Target, recombination endonuclease VII from Streptomyces (possibly a single domain): MTSHARDYICGKPTKKGRPCTRSLHSWMVGFDFQYADGCWSHMSQPFQEAQDARKRADEEAWQAYLAADPICWGWPVPDDWDNWTYPQGGDINDQLSETALAMIMGNPESRASAILRHWQDGRCAICGHRRELVEDHDHFTGLTRGYLCRGCNTQEGVYQDSNTLFGRYRRRHPTSLLGLRIRYWDPFINDYAPPRTAETKQERWTDAASEGIGL

Starting design, a 70-residue minibinder: MSLKEELVEKQQEVFKVEEKIKENEELKEKLEKLKSQFAYLILDKNPDDSFIKRAIKEGEELLEEVEELQ

In silico complex, binder last:
């Protein structure tokens, strides 16, 4: 048969003397795999050092990311919402019937929701990418903060440190920037999300960990 | 007719009963929550079909309750 599968195996001696059967450590450069001279634990010192350098570079990039501001802080904030009308131009699949629009715009809270959606224009409030978004809310107040992609929503729930990108988002999120107040509608309980009463510290930590997961 | 188009038609039917029930606090509360439900689903680009079907069913139930008051 071929020997090509053998070319991707570590093969270095283990403590028991048998050849190591783990795959060679690998990484991508463009679309090509590069291979170390052994698995993650047996590869030679130059490969260990290169992997350590990649880990450090990844950590530095991550810390730089956490130090950034939410992308939505740079978006223009109109001066006056009293005269705002819902634009019906653009993608016809996003257009609302005139009757549905009138009913939404005639209710202050649903009008505020329409303003928020329009202002974000399908962009995640943290990273700015145009993706499928989910509605984020403050679990303590029950109020909507903005729309996030699933990745940012998950990270926002996990990262509690106030001195990060996610902490800055929580302090100055889209509804606060726009001066909007929207009760979060939770379709799973078929009701507005209830604000929390005073809780024990343990109860708050447990709830935050479980409720920080998006849809 | 799409499911979202059915939702919009149900919204129109439900909103028409607001004047009929303005003196009934229980039905007013149901109507207000249903309005929020409709807005949430109509503004969502990709709403879950099961939530749309639930909203339509609840709208039908409200209309039946209003008929029973007549």

The site had a helical part, including target M103, I104, S113, A114 and R117, and a loop running from target W185 to Y192. The binder's first helix lay against the helical part, its third met the loop, and its second spanned both. All structures and binding effects described here were computed, with no measurement behind them. Each round mutated the reference, meaning the best binder design so far.

Round 1 changed A to R at position 39 and R to P at position 54, and the variant was predicted to bind far worse. Binder A39 had sat at the edge of target I104 and S110, while R54 had hydrogen-bonded to target N190 and the P187 backbone. No reliable complex emerged. Proline may have disrupted the third helix, or arginine may have crowded the interface.

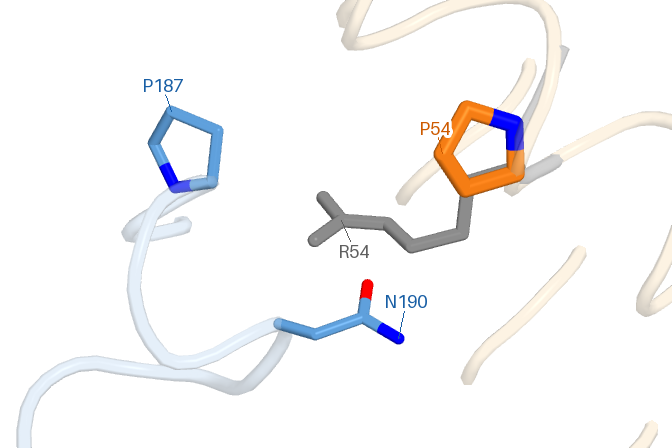
R to P at position 54, overlaid on the earlier pose, with the old side chain gray, the new one orange, and target P187 and N190 blue. In every panel, a dashed line is a polar contact in that particular model; the description keeps to bonds found in a majority of the models.

Round 2 combined Q to A at position 12 with K to R at position 33, leaving predicted binding about the same and the reference in place. Alanine gave up most of glutamine's contact with target T99 and M103. Arginine, positive like lysine, preserved the salt bridge to target D191 and the contact with W185.

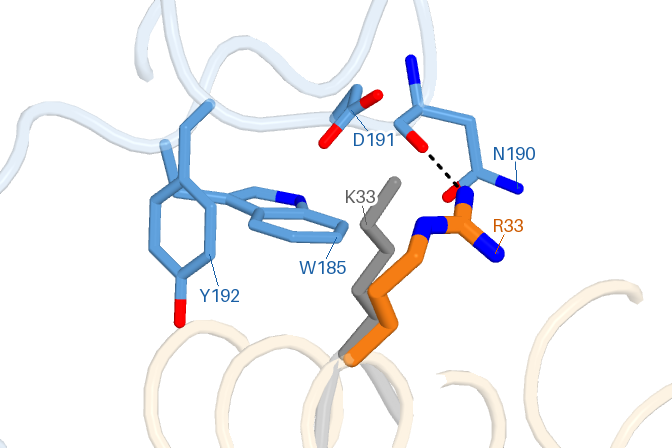
K to R at position 33, with target W185, D191 and Y192.

In round 3, E to N at position 32 and K to Y at position 33 were strongly disfavored by the calculation. Binder E32 had been peripheral, whereas K33 had paired with target D191. Tyrosine cannot supply that charge, a plausible cause, although the variant could not be placed with confidence and neither mutation was tested alone.

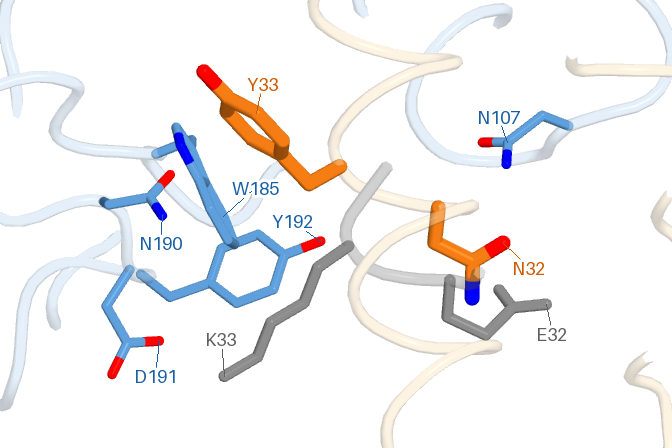
K to Y at position 33 and E to N at position 32, with target N107, W185 and D191.

Round 4, Q to M at position 37, was predicted to bind worse. Methionine still rested on target W185 but lost glutamine's hydrogen bond to target N190, suggesting that the amide was useful beside this loop.

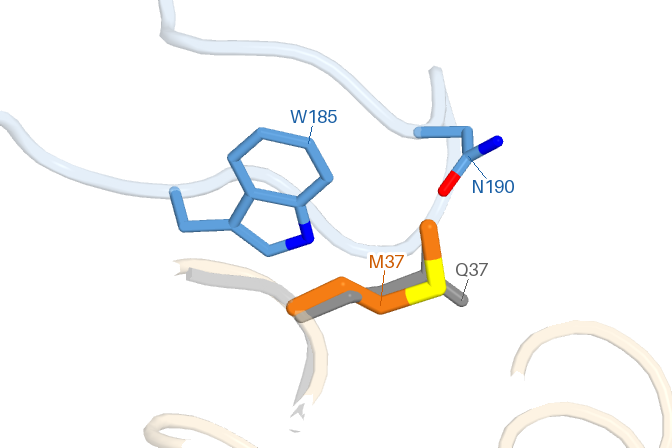
Q to M at position 37, with target W185 and N190.

Round 5 introduced Q to V at position 12 and Y to K at position 40. The calculation favored the pair, which became the reference. Valine kept the contacts with target T99 and M103. Tyrosine had lain against target W185 and P187, whereas lysine formed a salt bridge with target E135, and binder A39 also settled against target S110. The new charge pair is an attractive explanation, but valine may have contributed.

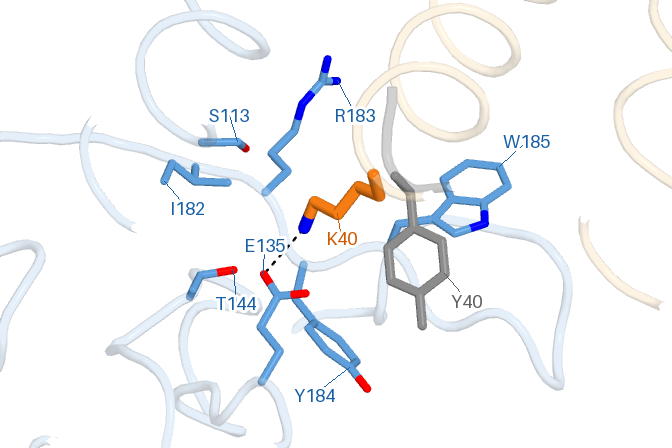
Y to K at position 40, with target E135, R183 and W185.

Round 6 tried L to Y at position 43 and F to Y at position 51, and predicted binding worsened. Binder L43 had nestled among target Y86, I104, S113, A114 and R117. Tyrosine exchanged Y86 for I92 and added a hydrogen bond to the target S110 backbone. Binder Y51 kept target P187 but lost F188. Contacts were both gained and lost, so they offered no simple explanation.

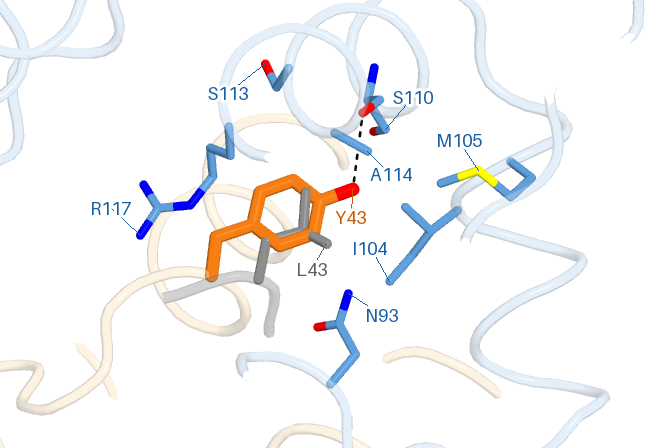
L to Y at position 43, with target I104, S110, S113, A114 and R117.

With Q to E at position 37 and F to R at position 51, round 7 was disfavored by the calculation. Glutamate added a hydrogen bond to target W185, but arginine only grazed the loop where phenylalanine had covered target P187 and F188. Losing that nonpolar contact may have outweighed the new bond.

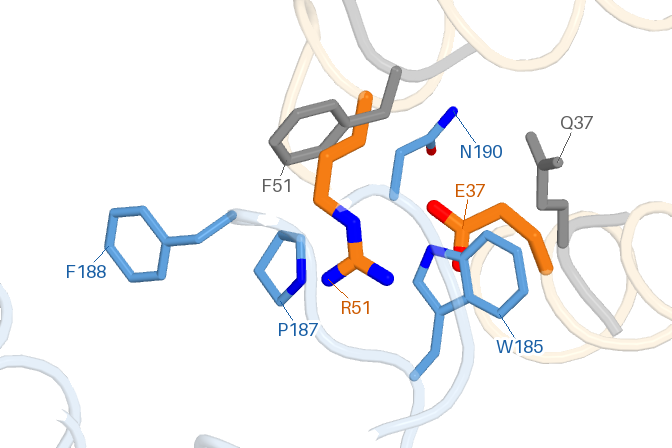
F to R at position 51 and Q to E at position 37, with target W185, P187, F188 and N190.

Round 8 paired K to R at position 33 with L to A at position 43 and was predicted to bind much worse. Arginine again held target D191, while alanine lost nearly all of leucine's contacts, and the binder's first helix loosened from target A100 and M103. Since the arginine had been tolerated in round 2, the shortened side chain at 43 was the likelier cause.

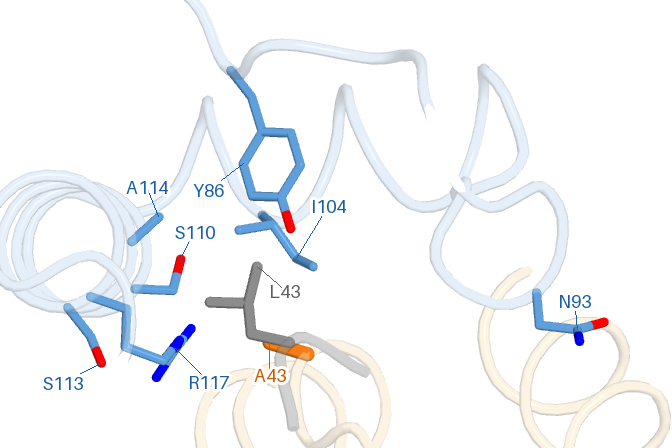
L to A at position 43, with target Y86, I104, S113, A114 and R117.

Round 9 changed Q to E at position 11, with no appreciable effect on predicted binding, so the reference stood. Glutamine had touched target A100 and hydrogen-bonded to its backbone, while glutamate leaned on target M103 instead. That bond appeared dispensable.

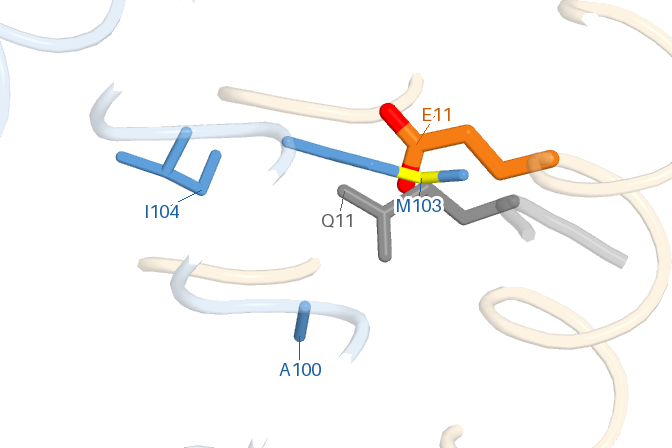
Q to E at position 11, with target A100, M103 and I104.

Round 10 took Q to E at position 11 together with E to L at position 58, and the calculation disfavored the result. Binder E11 behaved as before, but leucine could not keep the hydrogen bond to target N190. Comparison with round 9 pointed to position 58 and its lost polar contact.

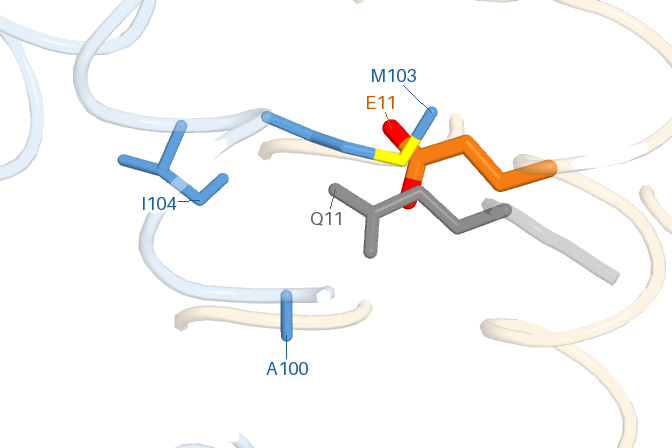
Q to E at position 11, beside target A100, M103 and I104.

In round 11, K to D at position 40 and R to H at position 54 gave worse predicted binding. Aspartate put a negative charge beside target E135, replacing a salt bridge with probable repulsion. Histidine hydrogen-bonded to target N190 instead of the P187 backbone, and binder E58 lost its own bond to N190. Either mutation could have been costly.

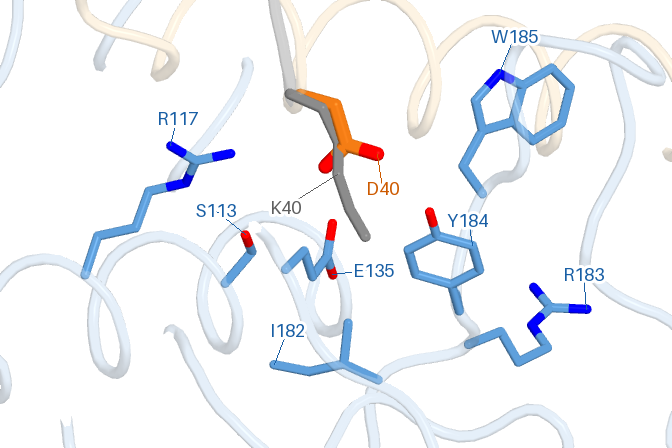
K to D at position 40, with target R117, E135 and R183.

Round 12 changed A to I at position 39 and D to Y at position 44. The calculation disfavored this heavily and yielded no trustworthy pose. Binder A39 had fitted against target S110, with binder D44 just within reach of target R117. As in round 1, a larger residue at 39 may have lacked room, though its effect was never isolated.

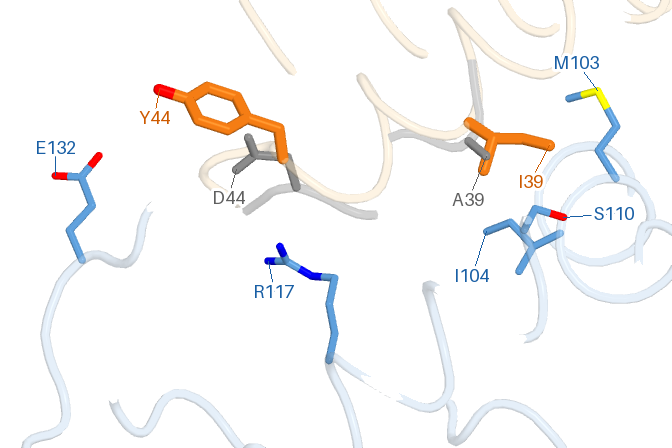
A to I at position 39 and D to Y at position 44, with target I104, S110 and R117.

Round 13, F to V at position 15, was predicted to bind better and became the reference. Both side chains contacted target M103. Elsewhere some packing was lost, including binder Q11 against target A100, although binder K40 kept its salt bridge. The contacts did not explain the gain.

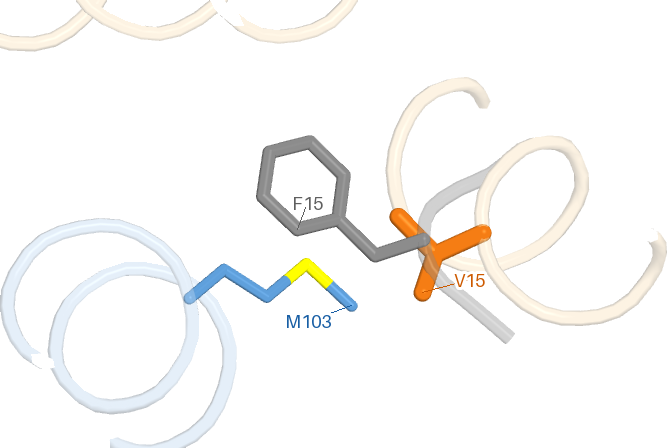
F to V at position 15, with target M103.

Round 14 changed F to D at position 51, and the calculation disfavored it. Phenylalanine had lain against target P187 and F188, whereas aspartate scarcely reached P187. This single mutation supported the idea that these nonpolar rings suit a large hydrophobic partner.

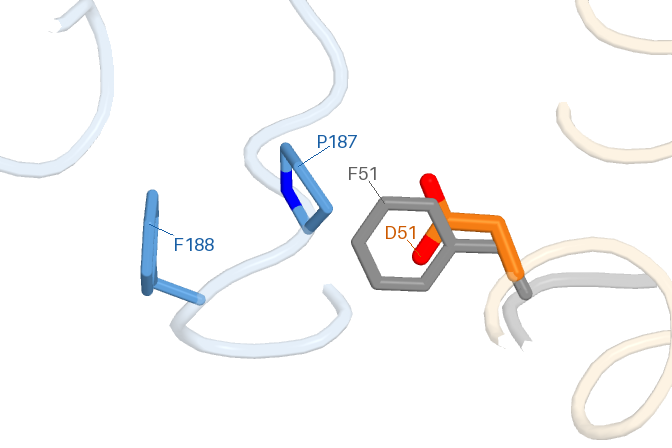
F to D at position 51, with target P187 and F188.

In round 15, L to I at position 43 was predicted to weaken binding. Isoleucine retained target I104, S113 and R117 but lost A114. The two side chains are equal in size and branch at different carbons, so shape seemed to matter here as well as hydrophobicity.

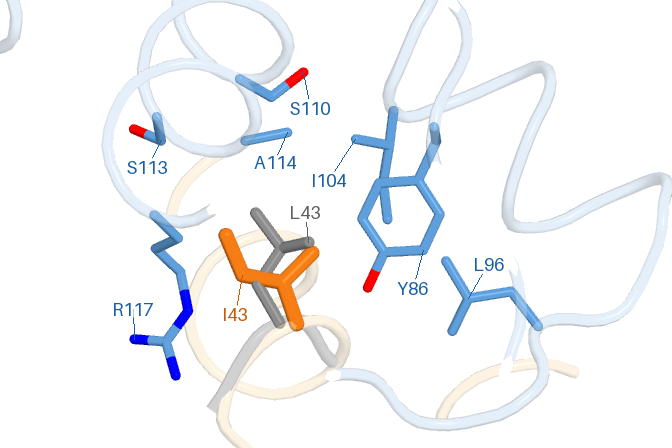
L to I at position 43, with target I104, S113, A114 and R117.

Round 16 combined V to I at position 8 with F to A at position 51, and predicted binding fell sharply. Although larger, isoleucine made less contact with target A100. Alanine had no stable hold on the target loop, consistent with the other replacements of binder F51. A new salt bridge from binder D44 to target R117 evidently did not compensate.

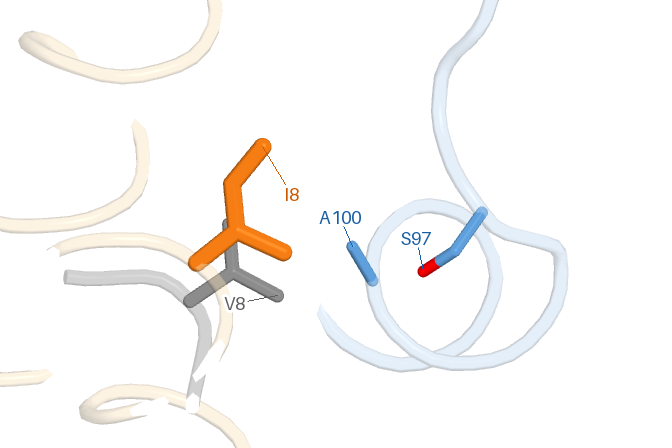
V to I at position 8, with target S97 and A100.

Round 17 brought K to R at position 40 and R to Y at position 54, a pair predicted to bind worse. Binder R40 reached target W185 and the R183 backbone but left E135, so conserving the charge did not conserve the salt bridge. Binder Y54 stayed against target N190 without the former hydrogen bonds to it and to P187. Either loss might account for the result.

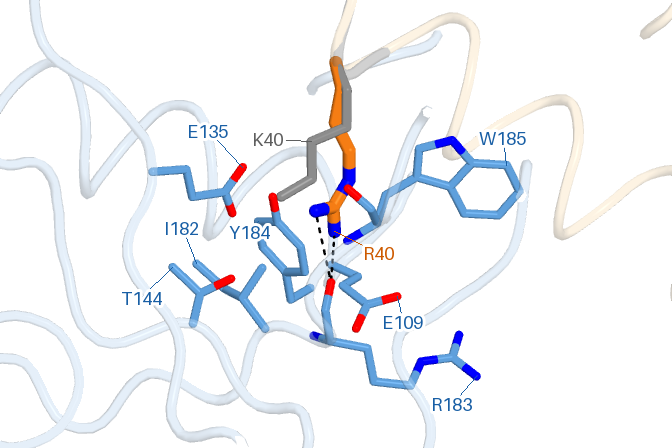
K to R at position 40, with target E135, R183 and W185.

Round 18 changed S to G at position 36 and E to N at position 58. Favored by the calculation, this variant became the reference. Glycine gave up serine's hydrogen bond to target Y192, while asparagine maintained the one to target N190. Binder K40 gained packing against target E135, and binder D44 formed a salt bridge with target R117 as binder L43 withdrew from it. Binder R54 lost its hydrogen bond to N190. The interface may have settled differently, but neither mutation could be credited alone.

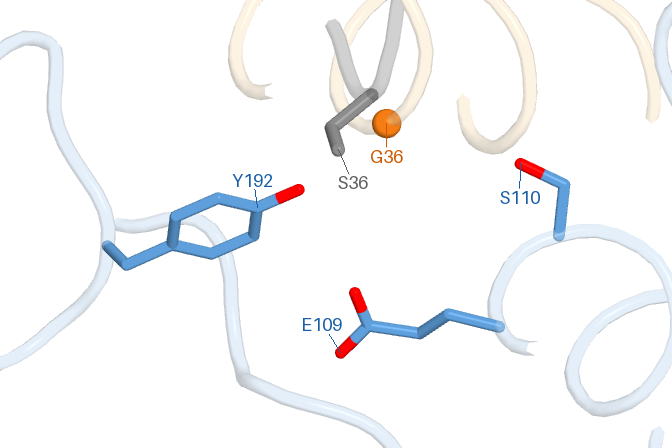
S to G at position 36, with target E109, S110 and Y192.

The round 18 design was the best overall and was predicted to bind far better than the start. It carried Q to V at position 12, F to V at position 15, S to G at position 36, Y to K at position 40 and E to N at position 58.

Final design: MSLKEELVEKQVEVVKVEEKIKENEELKEKLEKLKGQFAKLILDKNPDDSFIKRAIKNGEELLEEVEELQ

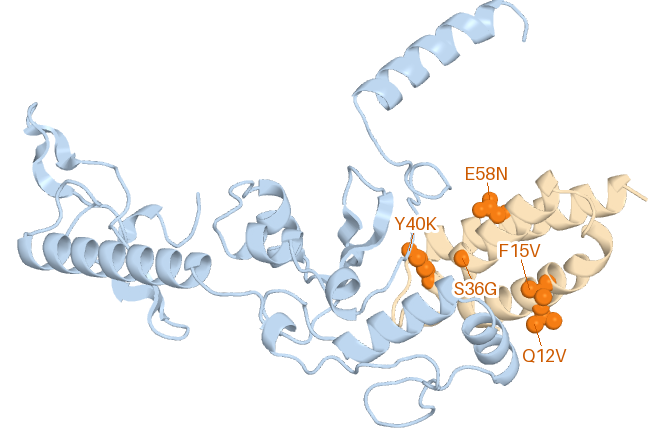
The final complex, with the target pale blue, the binder pale orange, and side chains that differ from the start as orange spheres.

The predictions favored a binder with two hydrophobic anchors: leucine at 43 against target I104, S113 and A114, and phenylalanine at 51 against target P187. Around them, the preferred design matched charges, with lysine at 40 for target E135, lysine at 33 for target D191 (arginine also seemed tolerated) and aspartate at 44 for target R117. Along the target loop, the calculation favored glutamine at 37 beside W185 and a hydrogen-bonding residue at 58 for N190, with arginine retained at 54. Modest side chains sufficed elsewhere: valines at 12 and 15 facing target T99 and M103, alanine at 39 and glycine at 36.

The clearest things to avoid, by these predictions, were reshaping either anchor and putting nonpolar residues at 37 or 58. Paired mutations also argued, less directly, against bulk at 39, a negative charge at 40, loss of the positive charge at 33 and replacement of the arginine at 54, especially by a helix-breaking proline.